Target: LytTR family transcriptional regulator from Emticicia (possibly one domain of it): METKIRKPHRTHTKLLFKASENIVRLEANINYTTFILNGGKQKVMSYTLKMYDTILPHSFIRVNRSCIVNVNFIANLNFDHKTVVLKDGTEILISRRRLEAVRQNTLAVA

Starting binder, a nanobody numbered straight along its chain: QVQLVESGGGLVQAGGSLRLSCAASGSNVKYAIMGWYRQAPGKQRELVAAIDFGGDTDYADSVKGRFTLSRDNAKNTVYLQMNSLKPEDTAVYYCNVYIRDEYWGQGTQVTVSS

This is the structural model for those sequences.
């Protein structure tokens, strides 16, 4: 029985140039990054979360070591519980060291 | 801030070749995704080719096999080699740089006569 090995995607241009507003969040995957798209589709992409934190628009905010969120998909922020709730119901913890940065970078979120 | 300098457009006969260049300067440009879009009269601007910071390229189907995008990382410059040009390639070609924000060149006219 042959085992399929899924390689990460390396072609960023369609995702970042044409579809960045469809990106809900990014999750770290060891040395790779999983992009979770609106509607639930996922793409494993070839660079680390830190690299994408450098190149993505300012609407993408790093909330912990393993996650970047698109502010346009935030449903609720609870700084007392250090929680981001996304429009799809996903709950994500904000790391303590990132609380103030997340607060500052989400002030314009309606 | 990112600034772009485009060159290389012009008039060419069908079947001919042109090479466009776009040099980027500014913050973090070595991590940018760089490419070219084009817009013909009465049409929407469309992606022609793009290259990411790792050197991977993406091409519109209409130009695959005829156009080659390359990147000189030392100069932060991309080159679009356009071969086997057709009249339908006639358009204004815009350099596009994406690093946090999107930056556009002023455009360079490419005209392919039959």
């Amino acid at each position: 029985m042959e085992t399929k090995i899924r390689k990460p995607h390396r072609t960023h241009t369609k995702l970042l140039f044409k579809a960045s507003e469809n990106i809900v969040r990014l999750e770290a995957n060891i040395n790779y990054t999983t992009f979770i798209l609106n509607g639930g589709k996922q793409k494993v992409m070839s660079y680390t979360l830190k690299m994408y934190d450098t190149i993505l628009p300012h609407s993408f905010i790093r909330v912990n070591r393993s996650c970047i969120v698109n502010v346009n998909f935030i449903a609720n922020l609870n700084f007392d519980h250090k929680t981001v709730v996304l429009k799809d119901g996903t709950e994500i913890l904000i790391s303590r060291r990132r609380l103030e940065a997340v607060r500052q970078n989400t002030l314009a979120v309606a | 801030q990112v600034q772009l300098v485009e060159s290389g457009g012009g008039l060419v006969q069908a079947g001919g070749s042109l090479r466009l260049s776009c040099a980027a300067s500014g913050s973090n440009v070595k991590y940018a995704i760089m490419g070219w879009y084009r817009q013909a009269p009465g049409k929407q601007r469309e992606l022609v080719a793009a290259i990411d910071f790792g050197g991977d390229t993406d091409y519109a189907d209409s130009v695959k096999g005829r156009f080659t995008l390359s990147r000189d990382n030392a100069k932060n410059t991309v080159y679009l080699q356009m071969n086997s040009l057709k009249p339908e390639d006639t358009a204004v070609y815009y350099c596009n740089v994406y690093i946090r924000d999107e930056y556009w060149g002023q455009g360079t006219q490419v005209t392919v006569s039959s």

Every structure and outcome below was computed, not measured: the effects are plausible forecasts from a structural model that no experiment has yet confirmed.

## Design 1: Tyr98→Trp

Tyr98 sat in the binder's CDR3, where its ring rested against Leu16 and Pro57 of the target. The mutation kept an aromatic side chain but made it larger.

The predicted affinity conferred by Tyr98→Trp equaled that of the incumbent, so the starting design stayed in place. Trp98 kept both contacts and added target Ile55, while the binder's Arg100 lost its packing on target Thr54. The gain and the loss may have offset each other.

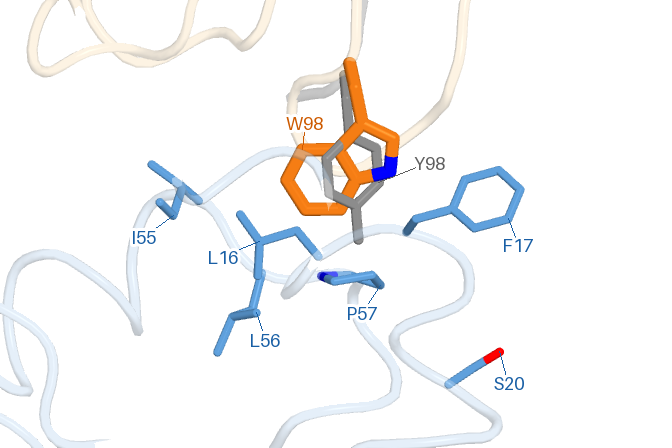
Close-up of Tyr98→Trp with target residues Leu16, Phe17, Ile55 and Pro57; the old side chain is gray, the new one orange and the target's residues blue. Throughout, dashed lines are the polar contacts of just the one model drawn; only those that persist from model to model count as bonds in the text.

## Design 2: Phe53→Tyr/Glu102→Gln

Phe53, in CDR2, packed against target Tyr47, Met51 and Ile55. Glu102, in CDR3, had no lasting contact with the target. The first mutation added a hydroxyl to the ring; the second removed a negative charge.

Phe53→Tyr/Glu102→Gln was predicted to have no effect on binding, and the starting design remained the incumbent. Tyr53 held no stable contact, and Gln102 only grazed target Phe17. However, the binder's Asp52 gained a hydrogen bond to target Tyr47 and packed against it, which may have made up for the lost ring contacts.

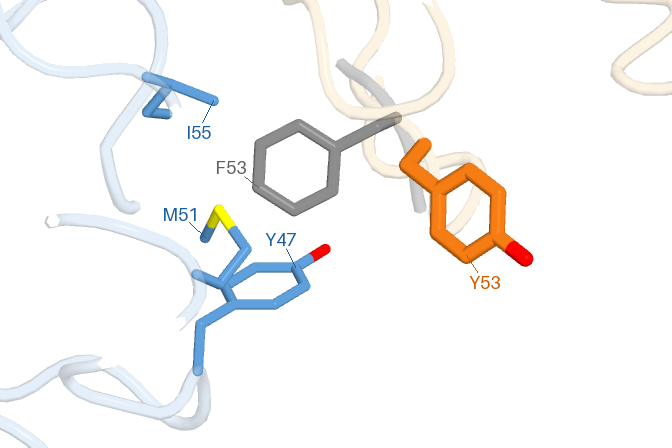
Close-up of Phe53→Tyr with target residues Tyr47, Met51 and Ile55.

## Design 3: Phe53→Met/Asp58→Trp

This design changed Phe53 again, with its packing on target Tyr47, Met51 and Ile55. It also replaced Asp58, a CDR2 residue that hydrogen-bonded to target Thr13 and packed on target Lys14.

The affinity flag for Phe53→Met/Asp58→Trp read down, as a prediction, and the starting design was kept. The model could not place the new side chains reliably, so there are no new contacts to compare. Trp58 lacks the negative charge that suited a neighboring lysine, a likely part of the problem, though the pair was not separated.

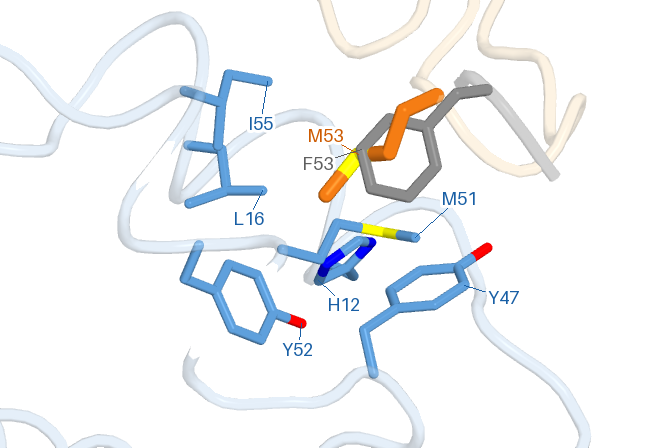
Close-up of Phe53→Met with target residues His12, Leu16, Tyr47, Met51 and Ile55.

## Design 4: Phe53→Leu/Ile99→Val

Phe53 still covered target Tyr47, Met51 and Ile55 in the incumbent. Ile99, in CDR3, packed on target Ile55. Both mutations kept a hydrophobic side chain but shortened it.

Grafting Phe53→Leu/Ile99→Val onto the incumbent was predicted to loosen its grip on the target, and the starting design stood. No dependable placement emerged for either residue. Shorter side chains may have covered less of the target's hydrophobic surface, but the design cannot say which mutation mattered more.

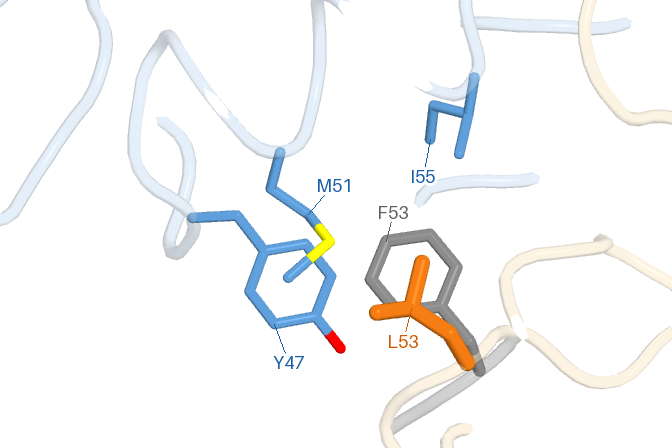
Close-up of Phe53→Leu with target residues Tyr47, Met51 and Ile55.

## Design 5: Ile33→Asn

Ile33, in CDR1, packed on target His12 and Leu16. The mutation put a polar amide in place of its hydrocarbon side chain.

The predicted affinity conferred by Ile33→Asn trailed that of the incumbent, and the starting design was retained. The model gave no trustworthy position for Asn33. A polar group facing a hydrophobic residue such as Leu16 probably paid a cost for giving up water.

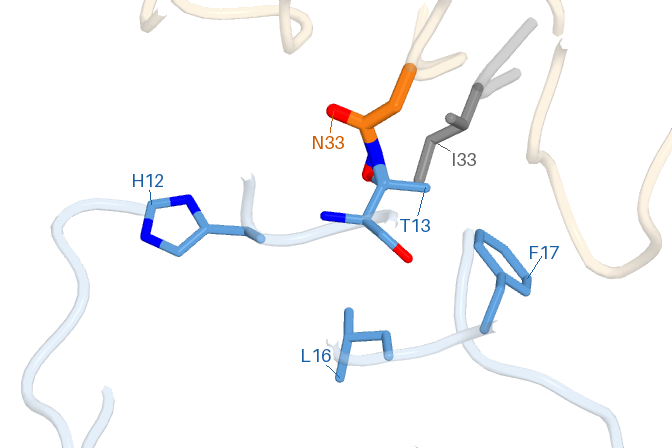
Close-up of Ile33→Asn with target residues His12, Thr13, Leu16 and Phe17.

## Design 6: Ile33→Val

Here the same CDR1 residue, with its contacts to target His12 and Leu16, lost a single methylene group and stayed hydrophobic.

Ile33→Val was predicted to have no effect on binding, so the incumbent did not change. Val33 packed on target Thr13 instead of His12 and Leu16. Its preserved hydrophobic character may explain why the shift was tolerated.

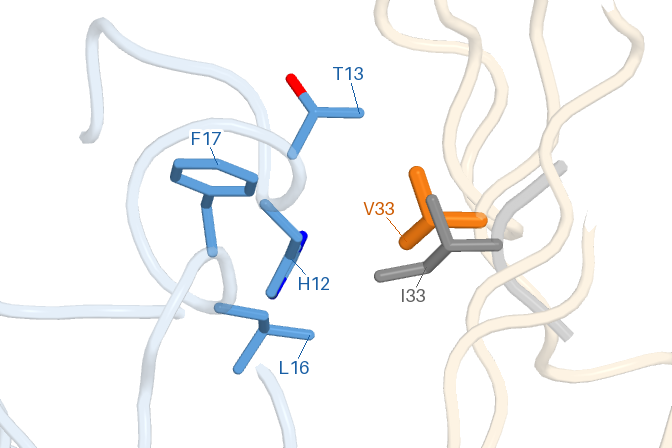
Close-up of Ile33→Val with target residues His12, Thr13, Leu16 and Phe17.

## Design 7: Phe53→Ile/Tyr98→His

Phe53 packed on target Tyr47, Met51 and Ile55, and Tyr98 on target Leu16 and Pro57. The mutations gave CDR2 a branched aliphatic residue and CDR3 a smaller, more polar ring.

The affinity flag for Phe53→Ile/Tyr98→His was predicted down, leaving the starting design as the incumbent. Neither new side chain could be placed with confidence. Both reach less far than the residues they replaced, so lost coverage is a reasonable guess; their separate effects are unknown.

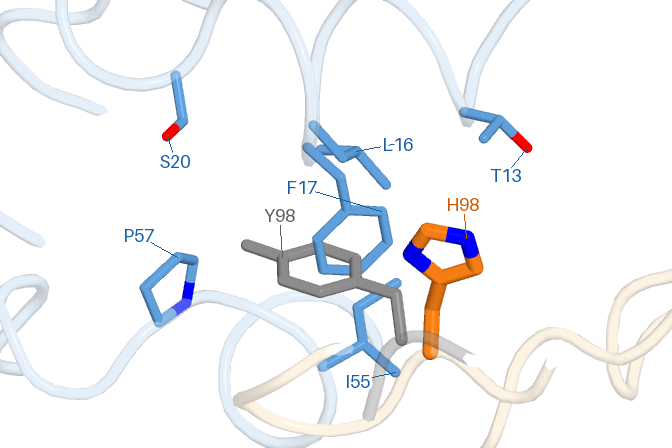
Close-up of Tyr98→His with target residues Thr13, Leu16, Phe17, Ile55 and Pro57.

## Design 8: Ile33→Phe/Asp58→Lys

Ile33 contacted target His12 and Leu16. Asp58 hydrogen-bonded to target Thr13 and packed on target Lys14. One mutation introduced a bulky ring, the other reversed a charge.

Grafting Ile33→Phe/Asp58→Lys onto the incumbent was predicted to loosen its grip on the target, and the starting design held its place. The modelled positions of both new residues were too uncertain to read. Lys58 would bring a positive charge near target Lys14, so repulsion probably contributed, although Phe33 may have done harm too.

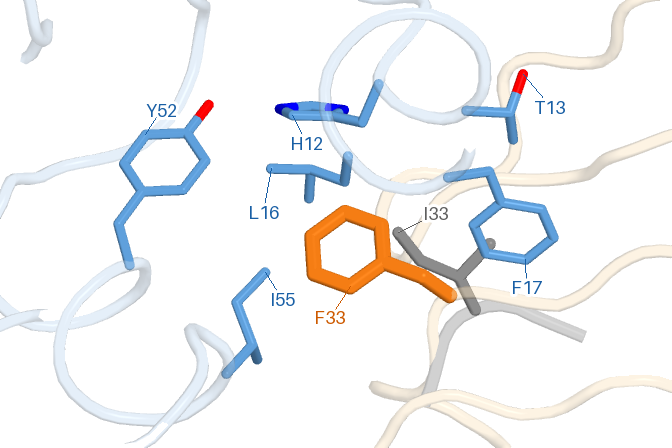
Close-up of Ile33→Phe, laid onto the earlier design's pose, with target residues His12, Thr13, Leu16, Phe17 and Ile55.

## Design 9: Ile33→Leu/Tyr98→Lys

The incumbent's Ile33 packed on target His12 and Leu16, and its Tyr98 on target Leu16 and Pro57. The first mutation only moved a branch in the side chain; the second exchanged a ring for a long, charged chain.

The predicted affinity conferred by Ile33→Leu/Tyr98→Lys far exceeded that of the incumbent. Both mutations were carried forward. Leu33 packed on target Leu16 and Phe17, and Lys98 on Phe17. Elsewhere in the binder, Asp56 gained a hydrogen bond to target Thr13 and Asp101 one to target His58, while Tyr37 lost Phe17 and Ala50 lost Thr13. The new polar contacts may have outweighed those losses, but credit belongs to the pair.

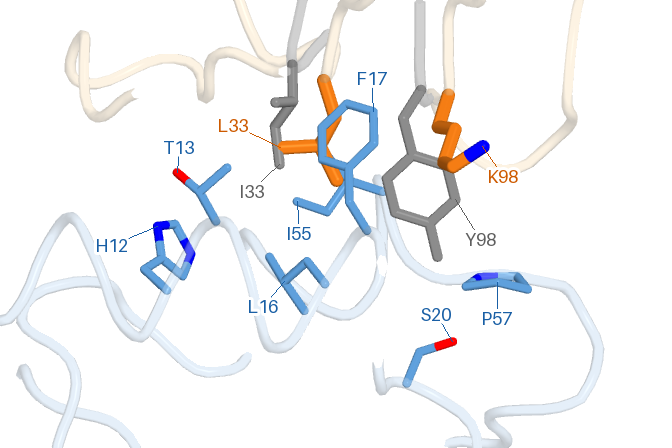
Close-up of Ile33→Leu/Tyr98→Lys with target residues His12, Leu16, Phe17, Ile55 and Pro57.

## Design 10: Asp52→Asn

Asp52, in CDR2, both hydrogen-bonded to and packed on target His12 in the new incumbent. Asn is almost the same size but carries no charge.

Asp52→Asn was predicted to weaken binding greatly, and the incumbent from design 9 stayed. Asn52 had no reliable modelled position. With size nearly unchanged, the missing negative charge is the likeliest reason.

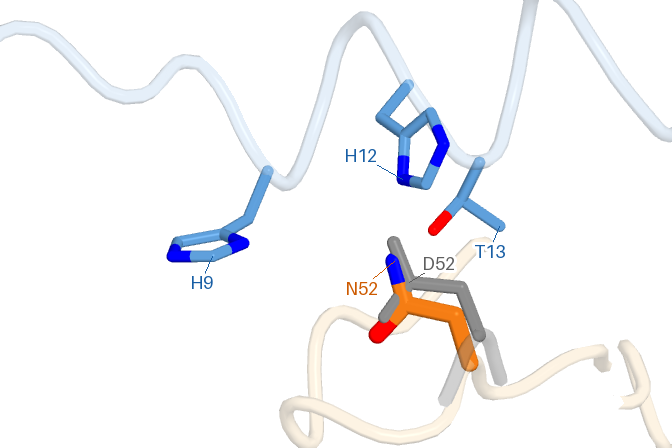
Close-up of Asp52→Asn, laid onto the earlier design's pose, with target residues His9, His12 and Thr13.

## Design 11: Thr57→His

Thr57, near the end of CDR2, made only slight contact with target Thr13. The mutation replaced a small side chain with a larger ring.

The affinity flag for Thr57→His came out down, again a prediction, and the incumbent was unchanged. His57 touched Thr13 just as lightly as before, so the contacts do not explain the drop.

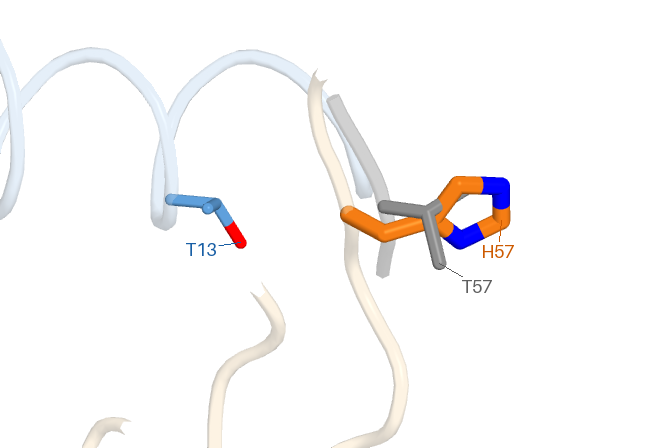
Close-up of Thr57→His with target residue Thr13.

## Design 12: Tyr31→Phe/Asp52→Met

Tyr31, in CDR1, brushed against target Ile55 in the incumbent, while Asp52 hydrogen-bonded to and packed on target His12. The mutations removed a hydroxyl from one and all charge from the other.

Grafting Tyr31→Phe/Asp52→Met onto the incumbent was predicted to loosen its grip on the target severely, so neither was kept. The model left both placements unresolved. Met52 cannot replace the charge of Asp52, which fits the result of design 10, but the share due to Phe31 remains unknown.

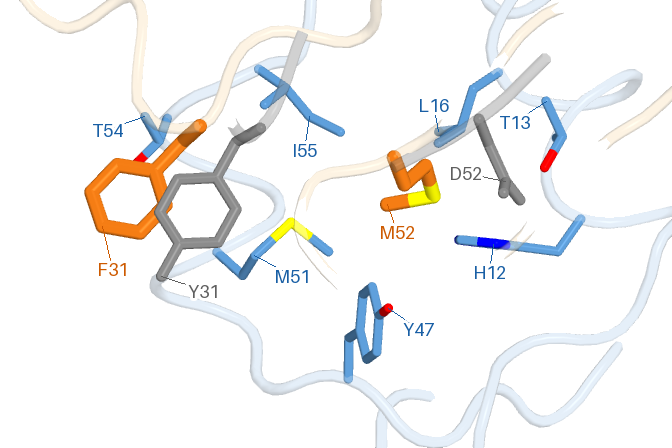
Close-up of Tyr31→Phe/Asp52→Met with target residues His12, Leu16, Tyr47, Met51, Thr54 and Ile55.

## Design 13: Phe53→Met

In this incumbent, Phe53 packed on target His12, Tyr47, Met51 and Ile55. Met, tried earlier alongside Trp58, now came alone.

The predicted affinity conferred by Phe53→Met exceeded that of the incumbent, and the mutation was carried forward. Met53 kept target Tyr47 and Met51. Around it, the binder's Tyr37 packed on target Phe17, Asp52 hydrogen-bonded to target Tyr47, and Arg100 hydrogen-bonded to the backbone of target Pro57. Met's flexible hydrophobic chain may have held the key contacts while letting its neighbors settle better.

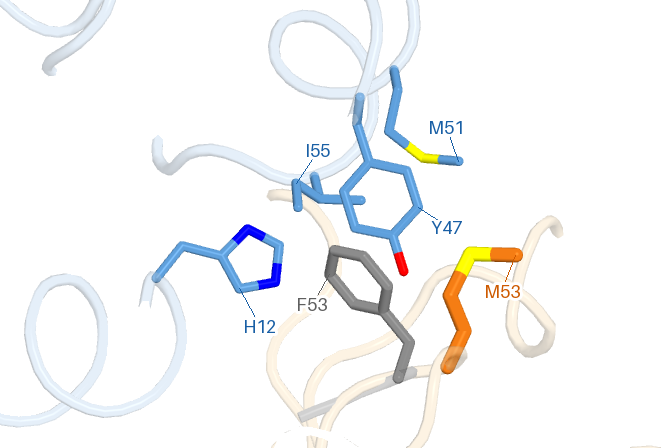
Close-up of Phe53→Met with target residues His12, Tyr47, Met51 and Ile55.

## Design 14: Asn28→Phe

Asn28, in CDR1, packed on target Thr54. The mutation exchanged a polar side chain for a large hydrophobic ring.

Asn28→Phe was predicted to weaken binding greatly, and the incumbent from design 13 remained. Phe28 still packed on Thr54, but the binder's Arg100 lost its hydrogen bond to the backbone of target Pro57. That loss may have contributed; it hardly accounts for so large a fall.

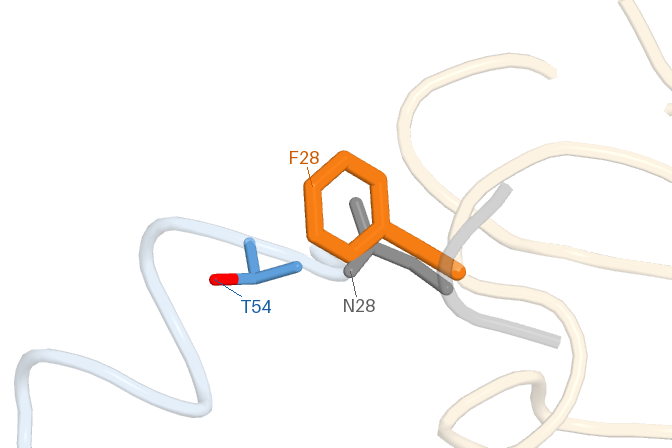
Close-up of Asn28→Phe with target residue Thr54.

## Design 15: Tyr31→Ile/Met34→Phe

Both residues belonged to CDR1. Tyr31 packed on target Met51, and Met34 made marginal contact with target Phe17.

The affinity flag for Tyr31→Ile/Met34→Phe was predicted up, and both mutations joined the incumbent. Ile31 packed on target Thr54 and Ile55, Phe34 still only skimmed Phe17, and the binder's Leu33 added a contact with Ile55. More hydrophobic contact around Ile55 is a likely reason, though Phe34's contribution was not isolated.

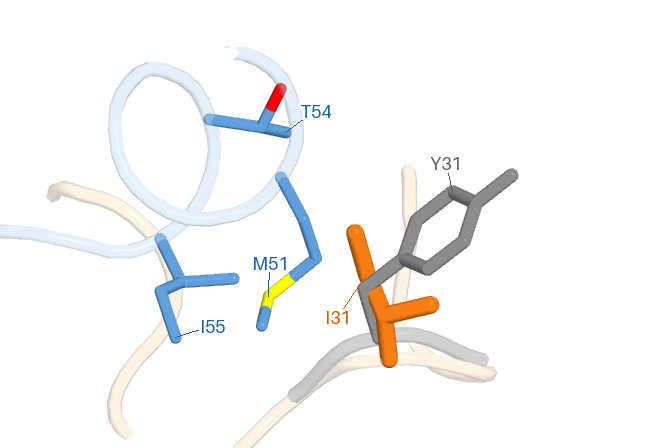
Close-up of Tyr31→Ile with target residues Met51, Thr54 and Ile55.

## Design 16: Leu33→Phe/Asp101→Tyr

Leu33, in CDR1, packed on target Leu16, Phe17 and Ile55. Asp101, in CDR3, hydrogen-bonded to target His58. Both mutations introduced larger, aromatic side chains.

Grafting Leu33→Phe/Asp101→Tyr onto the incumbent was predicted to loosen its grip on the target severely, so the design 15 binder was kept. Neither new residue settled into a believable position. Added bulk at 33 and lost charge at 101 are both plausible causes that this design cannot separate.

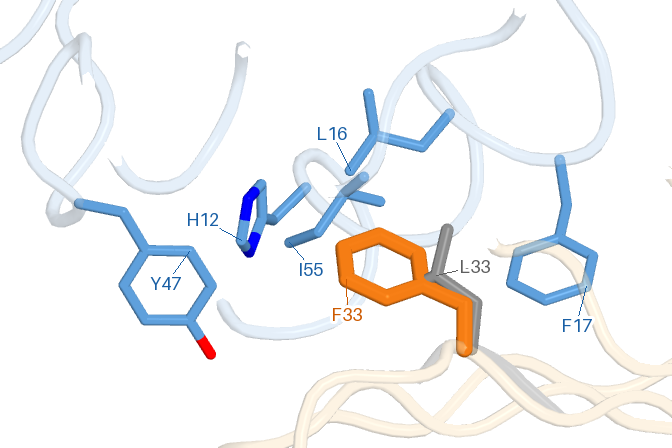
Close-up of Leu33→Phe with target residues His12, Leu16, Phe17 and Ile55.

## The final design

The overall best was design 15, which carried Tyr31→Ile, Ile33→Leu, Met34→Phe, Phe53→Met and Tyr98→Lys. It was predicted to bind far better than the starting design.

Final binder sequence: QVQLVESGGGLVQAGGSLRLSCAASGSNVKIALFGWYRQAPGKQRELVAAIDMGGDTDYADSVKGRFTLSRDNAKNTVYLQMNSLKPEDTAVYYCNVKIRDEYWGQGTQVTVSS

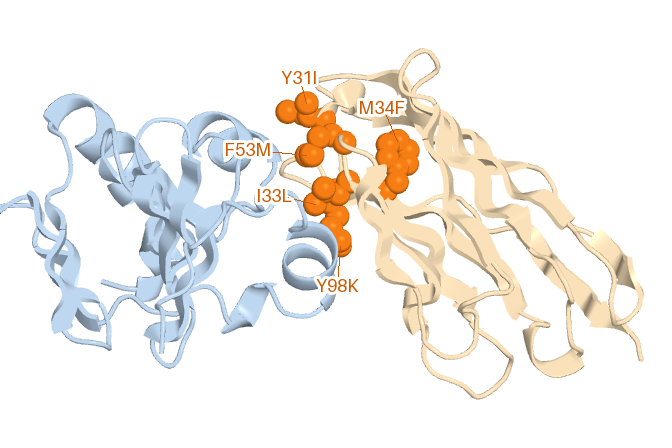
The whole final complex, with the target pale blue, the binder pale orange and the side chains that differ from the start shown as orange spheres.

## What this target wants from a binder

The predictions favor a hydrophobic center with acidic residues around it. At position 33, facing target Leu16, Phe17 and Ile55, they favor a medium-sized aliphatic residue: Val was tolerated and Leu belonged to the strongest step, whereas Asn lost ground. Phe fell short twice, each time with a partner mutation. Ile at 31 looks suitable beside Thr54 and Ile55, though it arrived with Phe34.

Position 53 seems to want a flexible hydrophobic chain against target Tyr47 and Met51. Met helped when tested alone; Leu and Ile appeared only in weaker pairs. At 98, Lys packed on target Phe17 in a successful pair, and Trp did as well as Tyr, so reach may matter more than aromaticity.

The clearest polar lesson is to keep Asp52 beside target His12, since even Asn was predicted to be very costly. Asp58 is also worth keeping: in the final model it packed on target Lys14 and formed a salt bridge with Lys18, and both replacements sat in weaker pairs. Asp56 hydrogen-bonded to target Thr13, Asp101 to target His58, and Arg100 to the backbone of target Asp53, Leu56 and Pro57, with a salt bridge to Asp53. Those contacts argue for keeping all three, though positions 56 and 100 were never mutated and 101 was changed only in a pair.

The predictions advise against a large ring at 28 or 57, a polar amide at 33, and the loss of negative charge at 52. Positive charge at 58, close to the target's lysines, also looks unwise.